# Side-chain replacements in a nanobody against a barstar domain-containing protein

The target, a barstar (barnase inhibitor) domain-containing protein, is modeled with this sequence: MNNQTIYIAKGQEKQIIKKYNLKNYYIAKLDGSNIHTFSDYMNAIIIAFQFPKNMFINTNSIDAYNDWMRDLTWIDQYDGYILIIENFEQMMSSYPKEKGIIMDEFRETICPFWKDEVLHTVVDGKAKGFFVLLVD

The starting binder is a nanobody with this sequence: EVQLVESGGGLVQAGGSLRLSCAASGFAVSLALMDWYRQAPGKQRVVVASISKPGSIMYSNSVKGRFTISRDNAKNTVYLQMNSLKPEDTAVYYCAALYRDEYGITELYWGQGTQVTVSS

Predicted starting complex, target first:
Amino acid sequence: MNNQTIYIAKGQEKQIIKKYNLKNYYIAKLDGSNIHTFSDYMNAIIIAFQFPKNMFINTNSIDAYNDWMRDLTWIDQYDGYILIIENFEQMMSSYPKEKGIIMDEFRETICPFWKDEVLHTVVDGKAKGFFVLLVD
Amino acid sequence: EVQLVESGGGLVQAGGSLRLSCAASGFAVSLALMDWYRQAPGKQRVVVASISKPGSIMYSNSVKGRFTISRDNAKNTVYLQMNSLKPEDTAVYYCAALYRDEYGITELYWGQGTQVTVSS
Repeated sequence: MNNQTIYIAKGQEKQIIKKYNLKNYYIAKLDGSNIHTFSDYMNAIIIAFQFPKNMFINTNSIDAYNDWMRDLTWIDQYDGYILIIENFEQMMSSYPKEKGIIMDEFRETICPFWKDEVLHTVVDGKAKGFFVLLVD
Repeated sequence: EVQLVESGGGLVQAGGSLRLSCAASGFAVSLALMDWYRQAPGKQRVVVASISKPGSIMYSNSVKGRFTISRDNAKNTVYLQMNSLKPEDTAVYYCAALYRDEYGITELYWGQGTQVTVSS
């Protein structure tokens, strides 16, 4: 299964996890109805992916976000990562350009990094699954 | 159903104290990462205090020494004791829970928030 962003029907999350044998993944779920701004999204991700609280984190920096999502060493015991976004249509519905940037970073930066780039850029780096499941 | 209900906010003079409560239902607070966040008008929502599942505690530098997070497992409630309050502490305070369910899915929950206003 390729690292990717995919739309799924509500309630299919567990079925997909079972079908692709993803049970040893770090699985985090966000409620998009509670995410109105870029800062809301950043705060949600920082918590959901358990970013170390002792770090100075600029919640307005897409570059810092991309760096953190390509690190994840504090939750590296898993075979990969799954982000589930429920109510995705509602997420940042007033800021579609910023929402689009977040989704583009998954497709162009984060997912490709974990698929292959990590093997060549990180000492002892290992490829991992990274999936974003968009639910409405 | 998971719910977080904050209470204890209000208007207080600078130098005063308030105790915020976050009553949780649908999960045990001892099984979640529990945070207090605050959001001042026109500012980003930022973490204030955190208590982990095993009980490890973290504070932001701006509140360290003045605020105390605690957890009462019997009442399924997390508290934020706020002492020596300053006008800069004026914000809506939110309780957040990061809880991993029996299916291995970790989910973030927010309360509705409680307003704290510190007057000079």

Numbering is sequential along each chain and follows no antibody scheme. The site on the target comprises a strand carrying Ile27 and Lys29, a helix carrying Ile47, and a loop carrying Gln50 and Lys53. The binder's third complementarity-determining region (CDR3) pairs with the strand, its Tyr37, Leu98, Leu108 and Trp110 gather around target Ile47, and its Asp35 forms a salt bridge with target Lys53.

All structures and binding changes here are computed, not measured. Each candidate is compared with the parent sequence, the best design up to that point.

## Candidate 1

Two CDR3 residues change: isoleucine 105 to glutamine and glutamate 107 to tyrosine. Ile105 rests on target Ile27 and Lys29, while Glu107 forms a salt bridge with target Lys29 and lies near target Glu86. The modeled complex suggests that these replacements greatly loosen binding relative to the parent sequence. No reliable pose emerges, and their effects cannot be separated.

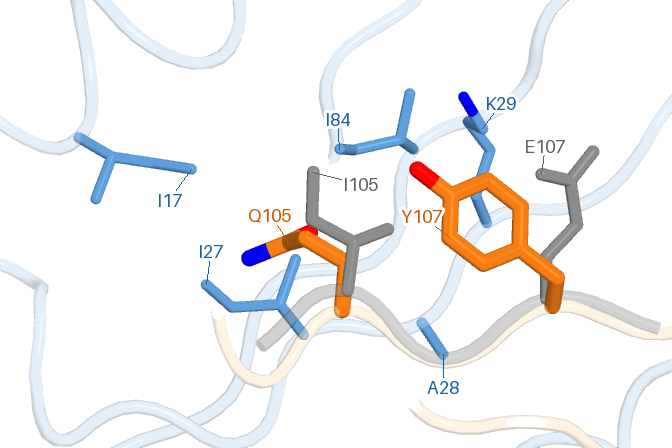
Gln105 and Tyr107 are overlaid on the parent pose, with old side chains gray, new ones orange, and target residues, including Ile27 and Lys29, blue. These views use one predicted model apiece and draw its polar contacts as dashes; a bond that most other predictions lack is treated as absent in the text.

## Candidate 2

The CDR3 replacements are leucine 98 to alanine and glycine 104 to histidine. Leu98 contacts target Ile47 and Gln50, and Gly104 grazes target Ile27. With both changes, the predicted hold on the target loosens sharply. The binder cannot be placed with confidence. Alanine may leave a gap beside the helix, but histidine could also be responsible.

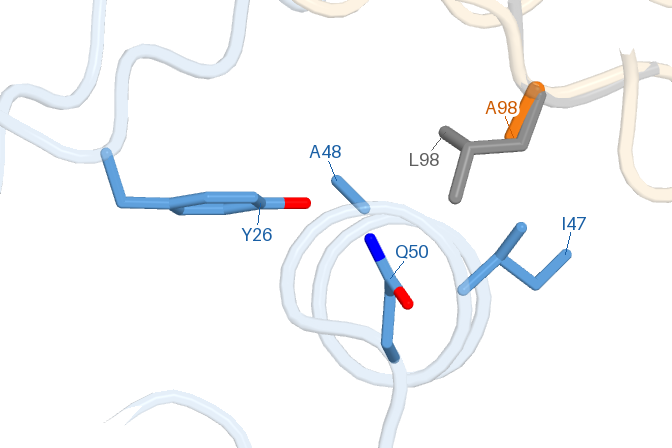
The replacement of Leu98 by alanine is overlaid on the parent pose near target Ile47, Ala48 and Gln50.

## Candidate 3

The sole replacement is glycine 104 to phenylalanine, at a position in marginal contact with target Ile27. Were the binder to take it on, the expected result would be a large loss of binding. The pose is uncertain, but glycine permits backbone angles that other residues resist, and CDR3 may need that freedom.

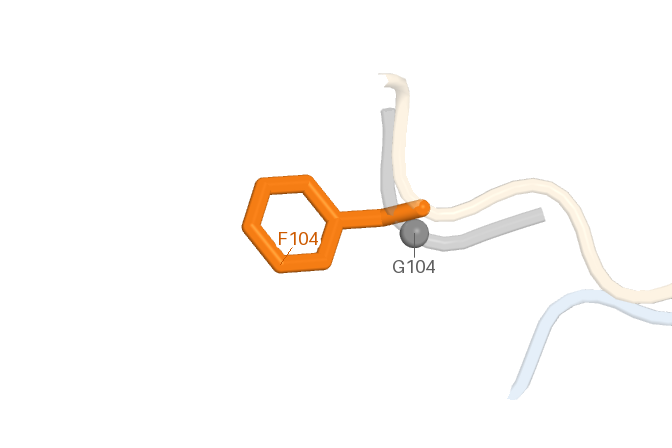
Phenylalanine replaces Gly104 on the parent pose, with no target residue close enough to draw.

## Candidate 4

Changing isoleucine 105 to arginine alters the side chain lying against target Ile27 and Lys29. Following this replacement, the complex shows severely impaired binding in the model. No dependable contacts are available, although a positive charge plausibly suits neither the nonpolar isoleucine nor the like-charged lysine of the target.

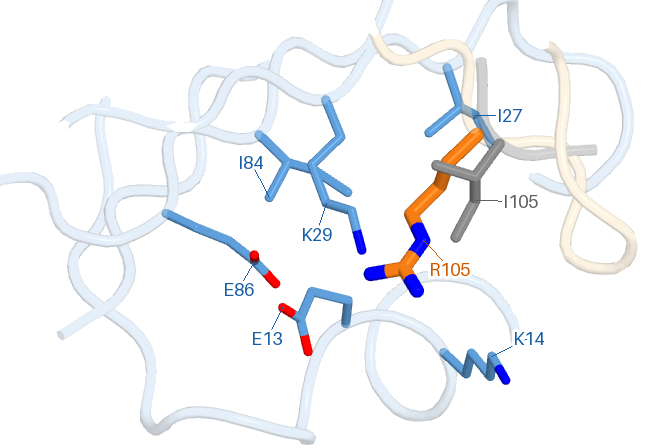
Arginine replaces Ile105 on the parent pose, among target residues including Ile27, Lys29 and Glu86.

## Candidate 5

The replacement of glutamate 107 with aspartate shortens the acid that pairs with target Lys29 near target Glu86. The modeled complex suggests that binding is far looser than for the parent sequence. The geometry is unresolved. A shorter acid might weaken the salt bridge while still being repelled by Glu86.

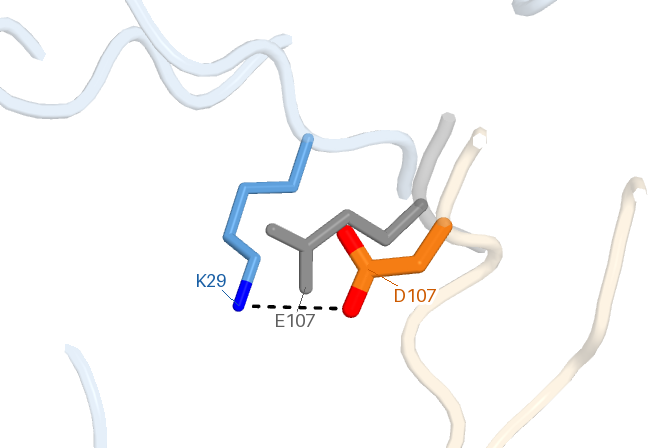
Aspartate replaces Glu107 beside target Lys29.

## Candidate 6

This candidate changes arginine 100 to tryptophan in CDR3, where the arginine only brushes target Tyr78. With tryptophan, the binder's computed hold becomes much weaker. No trustworthy pose results, and so light an original contact does not explain the loss.

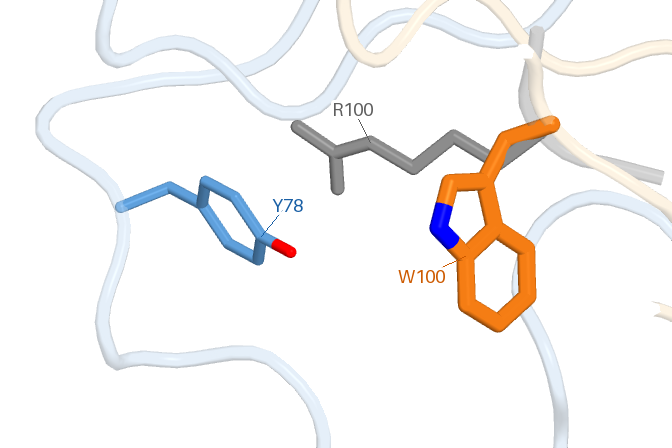
Tryptophan replaces Arg100 on the parent pose near target Tyr78.

## Candidate 7

Changing isoleucine 105 to leucine preserves the size and nonpolar character of the residue on target Ile27 and Lys29. Were the binder to adopt it, the predicted result would be a major loss of binding. The model settles on no clear arrangement. Shape probably matters, since isoleucine branches next to the backbone and favors the extended conformation used in strand pairing.

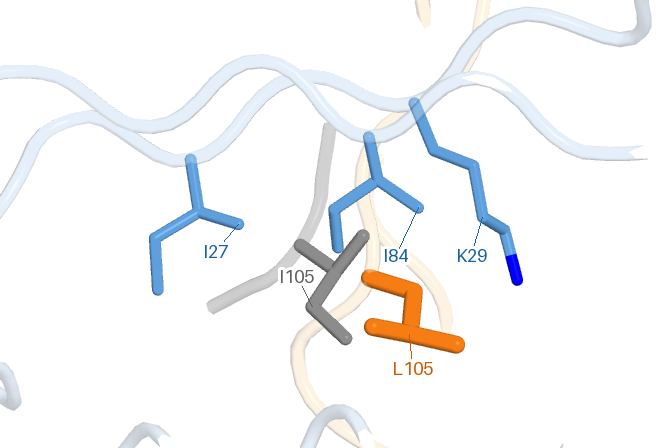
Leucine replaces Ile105 on the parent pose beside target Ile27, Lys29 and Ile84.

## Candidate 8

The replacements are aspartate 35 to glutamate in CDR1 and serine 50 to glutamine in CDR2. Both original residues meet target Lys53, Asp35 through a salt bridge. Following these changes, predicted binding is heavily impaired. The binder's placement is uncertain, and either longer side chain might crowd the lysine.

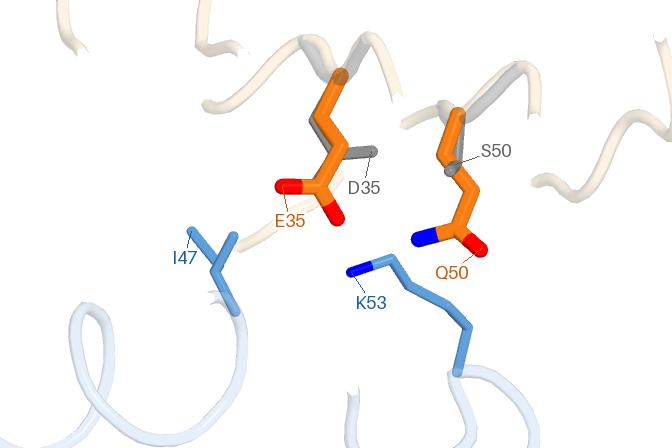
The new Glu35 and Gln50 are overlaid on the parent pose with target Ile47 and Lys53.

## Candidate 9

This candidate changes leucine 98 to isoleucine and threonine 106 to arginine. Leu98 sits against target Ile47 and Gln50, and Thr106 makes backbone hydrogen bonds with target Ile27 and Lys29. The modeled complex suggests much looser binding than with the parent sequence. Without a credible pose, disturbed helix packing and disturbed strand pairing both remain possible.

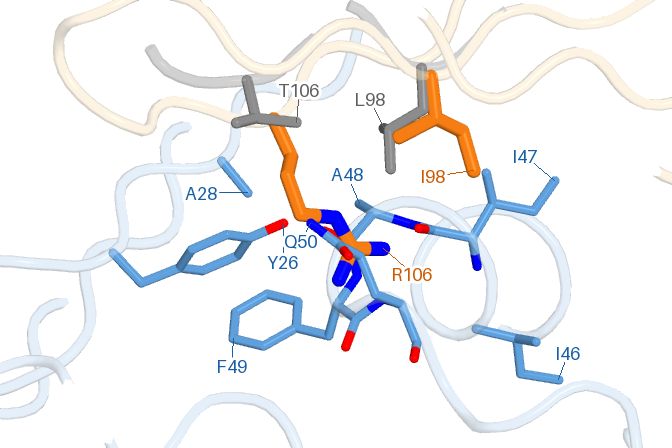
The new Ile98 and Arg106 are overlaid on the parent pose near target residues including Tyr26, Ile47 and Gln50.

## Candidate 10

Changing glycine 104 to serine adds a small side chain where the binder skims target Ile27. With serine, the predicted hold loosens drastically. No pose is well supported. Since both serine and phenylalanine fare poorly, a backbone requirement for glycine seems likelier than bulk alone.

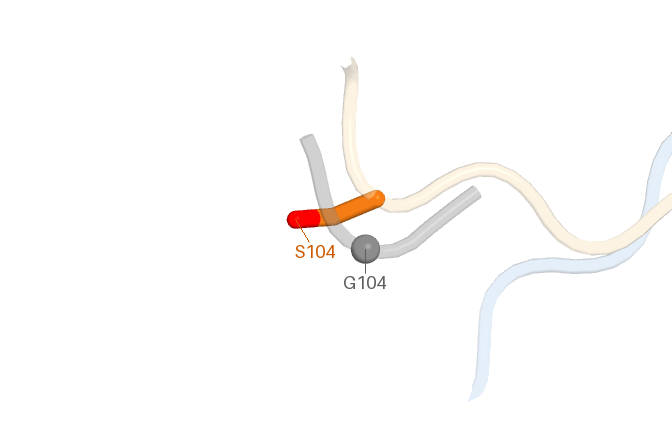
Serine replaces Gly104 on the parent pose, with no target residue within drawing range.

## Candidate 11

The replacement is glutamate 107 to serine, removing the charge near target Lys29 and Glu86. Were the binder to take it on, the expected result would be a large improvement in binding. This candidate becomes the parent sequence.

Ser107 still touches target Lys29, without the salt bridge. Binder Leu108 gains a backbone hydrogen bond with that lysine and contact with target Leu30. Binder Tyr103 leaves target Lys14 and gains a backbone hydrogen bond to target Asn21. A small, neutral residue may relieve repulsion from Glu86 and let CDR3 pair further along the strand.

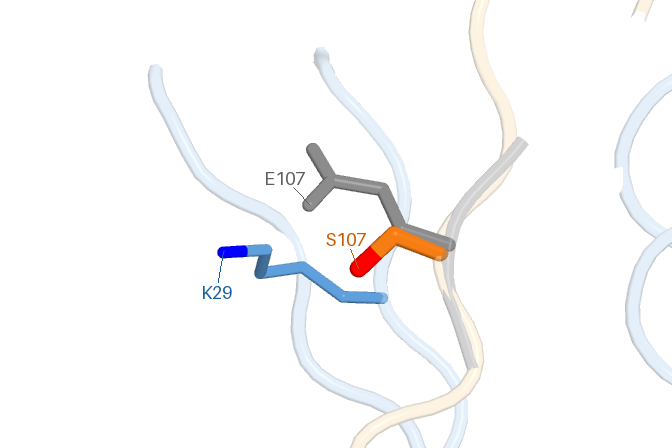
Serine replaces Glu107 next to target Lys29.

## Candidate 12

Changing serine 107 to glutamine lengthens the neutral side chain against target Lys29. Following this replacement, the modeled complex shows greatly impaired binding. Gln107 keeps the lysine contact, but binder Gln44 loses target Ser39 and Asn60, and binder Leu98 loses target Ala48. Neutrality alone appears insufficient, and the extra length may shift the whole binder.

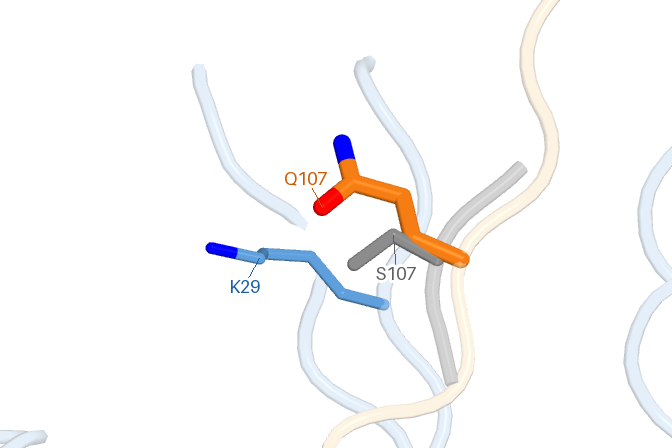
Glutamine replaces Ser107 alongside target Lys29.

## Candidate 13

The binder's lysine 53 changes to glutamine and its isoleucine 105 to threonine. This CDR2 lysine has no persistent target contact, whereas Ile105 now touches target Ile17, Ile27 and Lys29. The modeled complex suggests that the pair loosens binding severely relative to the parent sequence. The new contacts cannot be assigned. Lost nonpolar packing at position 105 would fit earlier results, but neither replacement is isolated.

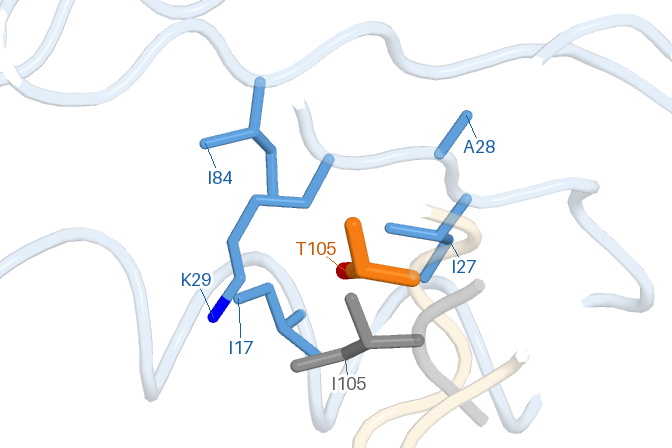
Threonine replaces Ile105 on the parent pose, near target residues including Ile17, Ile27 and Lys29.

## Candidate 14

The replacements are serine 50 to valine in CDR2 and tyrosine 103 to aspartate in CDR3. Ser50 lightly touches target Lys53, and Tyr103 has a backbone hydrogen bond to target Asn21. With both, the predicted hold tightens, and the pair is carried forward.

Asp103 keeps the backbone bond, while Val50 makes no consistent target contact in this model. The contacts do not explain the gain or show which replacement supplies it.

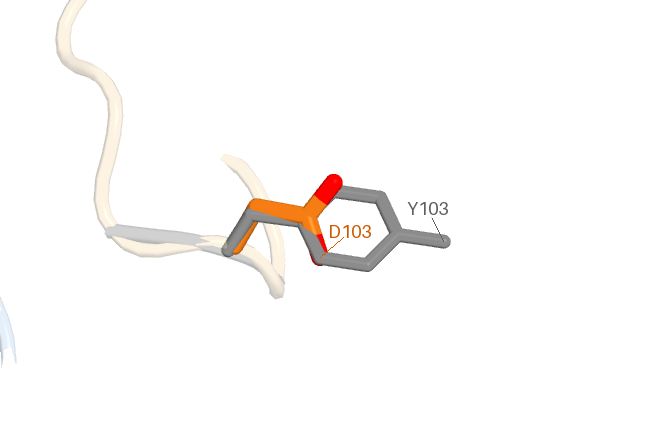
Aspartate replaces Tyr103, with no target residue near enough to appear.

## Candidate 15

This candidate changes leucine 33 to asparagine in CDR1, where the leucine has no stable contact with the target. Were the binder to adopt it, the computed result would be improved binding, so it joins the parent sequence. Asn33 just reaches target Gln50. An amide may suit this polar edge better than leucine, although so faint a contact is weak evidence.

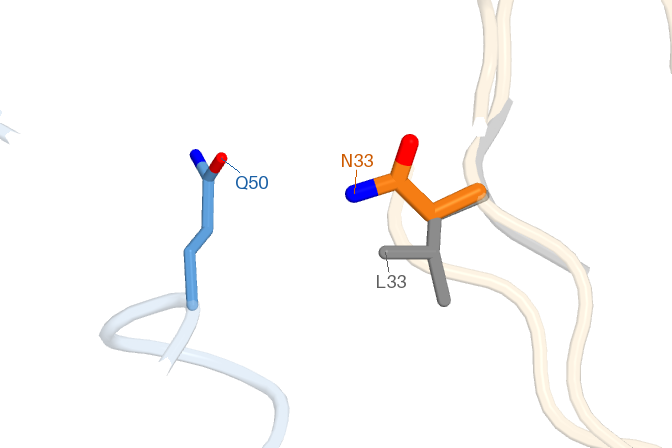
Asparagine replaces Leu33 near target Gln50.

## Candidate 16

The replacements are aspartate 35 to leucine in CDR1 and methionine 58 to aspartate in CDR2. Asp35 forms the salt bridge with target Lys53, and Met58 lies against target Lys53 and Asn54. Following both changes, predicted binding is strongly impaired.

Leu35 contacts target Ile47, while Asp58 takes over the salt bridge and touches target Phe56. Binder Val50 trades target Lys53 for Phe56, and binder Leu98 and Trp110 lose target Ala48 and Ile47, respectively. Relocating the acid may disturb the fit against the helix, though neither change is tested alone.

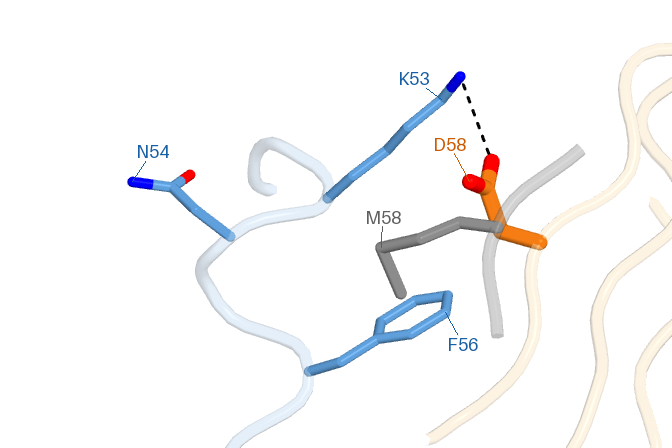
Aspartate replaces Met58 beside target Lys53, Asn54 and Phe56.

## The best design and what the target favors

Candidate 15 ranks highest, with predicted binding far better than the start and a confidently modeled interface. It carries leucine 33 to asparagine, serine 50 to valine, tyrosine 103 to aspartate and glutamate 107 to serine.

Its sequence is: EVQLVESGGGLVQAGGSLRLSCAASGFAVSLANMDWYRQAPGKQRVVVAVISKPGSIMYSNSVKGRFTISRDNAKNTVYLQMNSLKPEDTAVYYCAALYRDEDGITSLYWGQGTQVTVSS

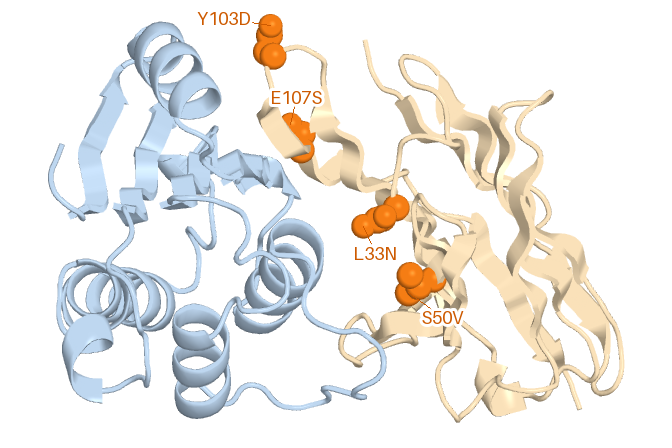
The final complex shows the target in pale blue and the binder in pale orange, with side chains that differ from the start as orange spheres.

The predictions favor a CDR3 that pairs with the target strand at Ile27 and Lys29 through the backbones of binder Thr106 and Leu108. Around this pairing they prefer glycine at binder position 104, isoleucine at 105 and a small, neutral serine at 107. Binder Arg100, which hydrogen-bonds to target Asn21 and Tyr78 in the final model, is preferred to tryptophan.

At target Ile47, the favored design keeps a nonpolar and aromatic cluster of binder Tyr37, Leu98, Leu108 and Trp110. At target Lys53, it supplies an acid from binder Asp35, with Val50 and Met58 alongside. A polar Asn33 is also favored, while Val50 and Asp103 are supported only as a pair.

The predictions argue against adding a side chain at binder position 104, reshaping Ile105, or placing an acidic or long residue at 107. Even conservative replacements can be costly along this strand, and a salt bridge to target Lys29 appears to be worth less than a close backbone fit.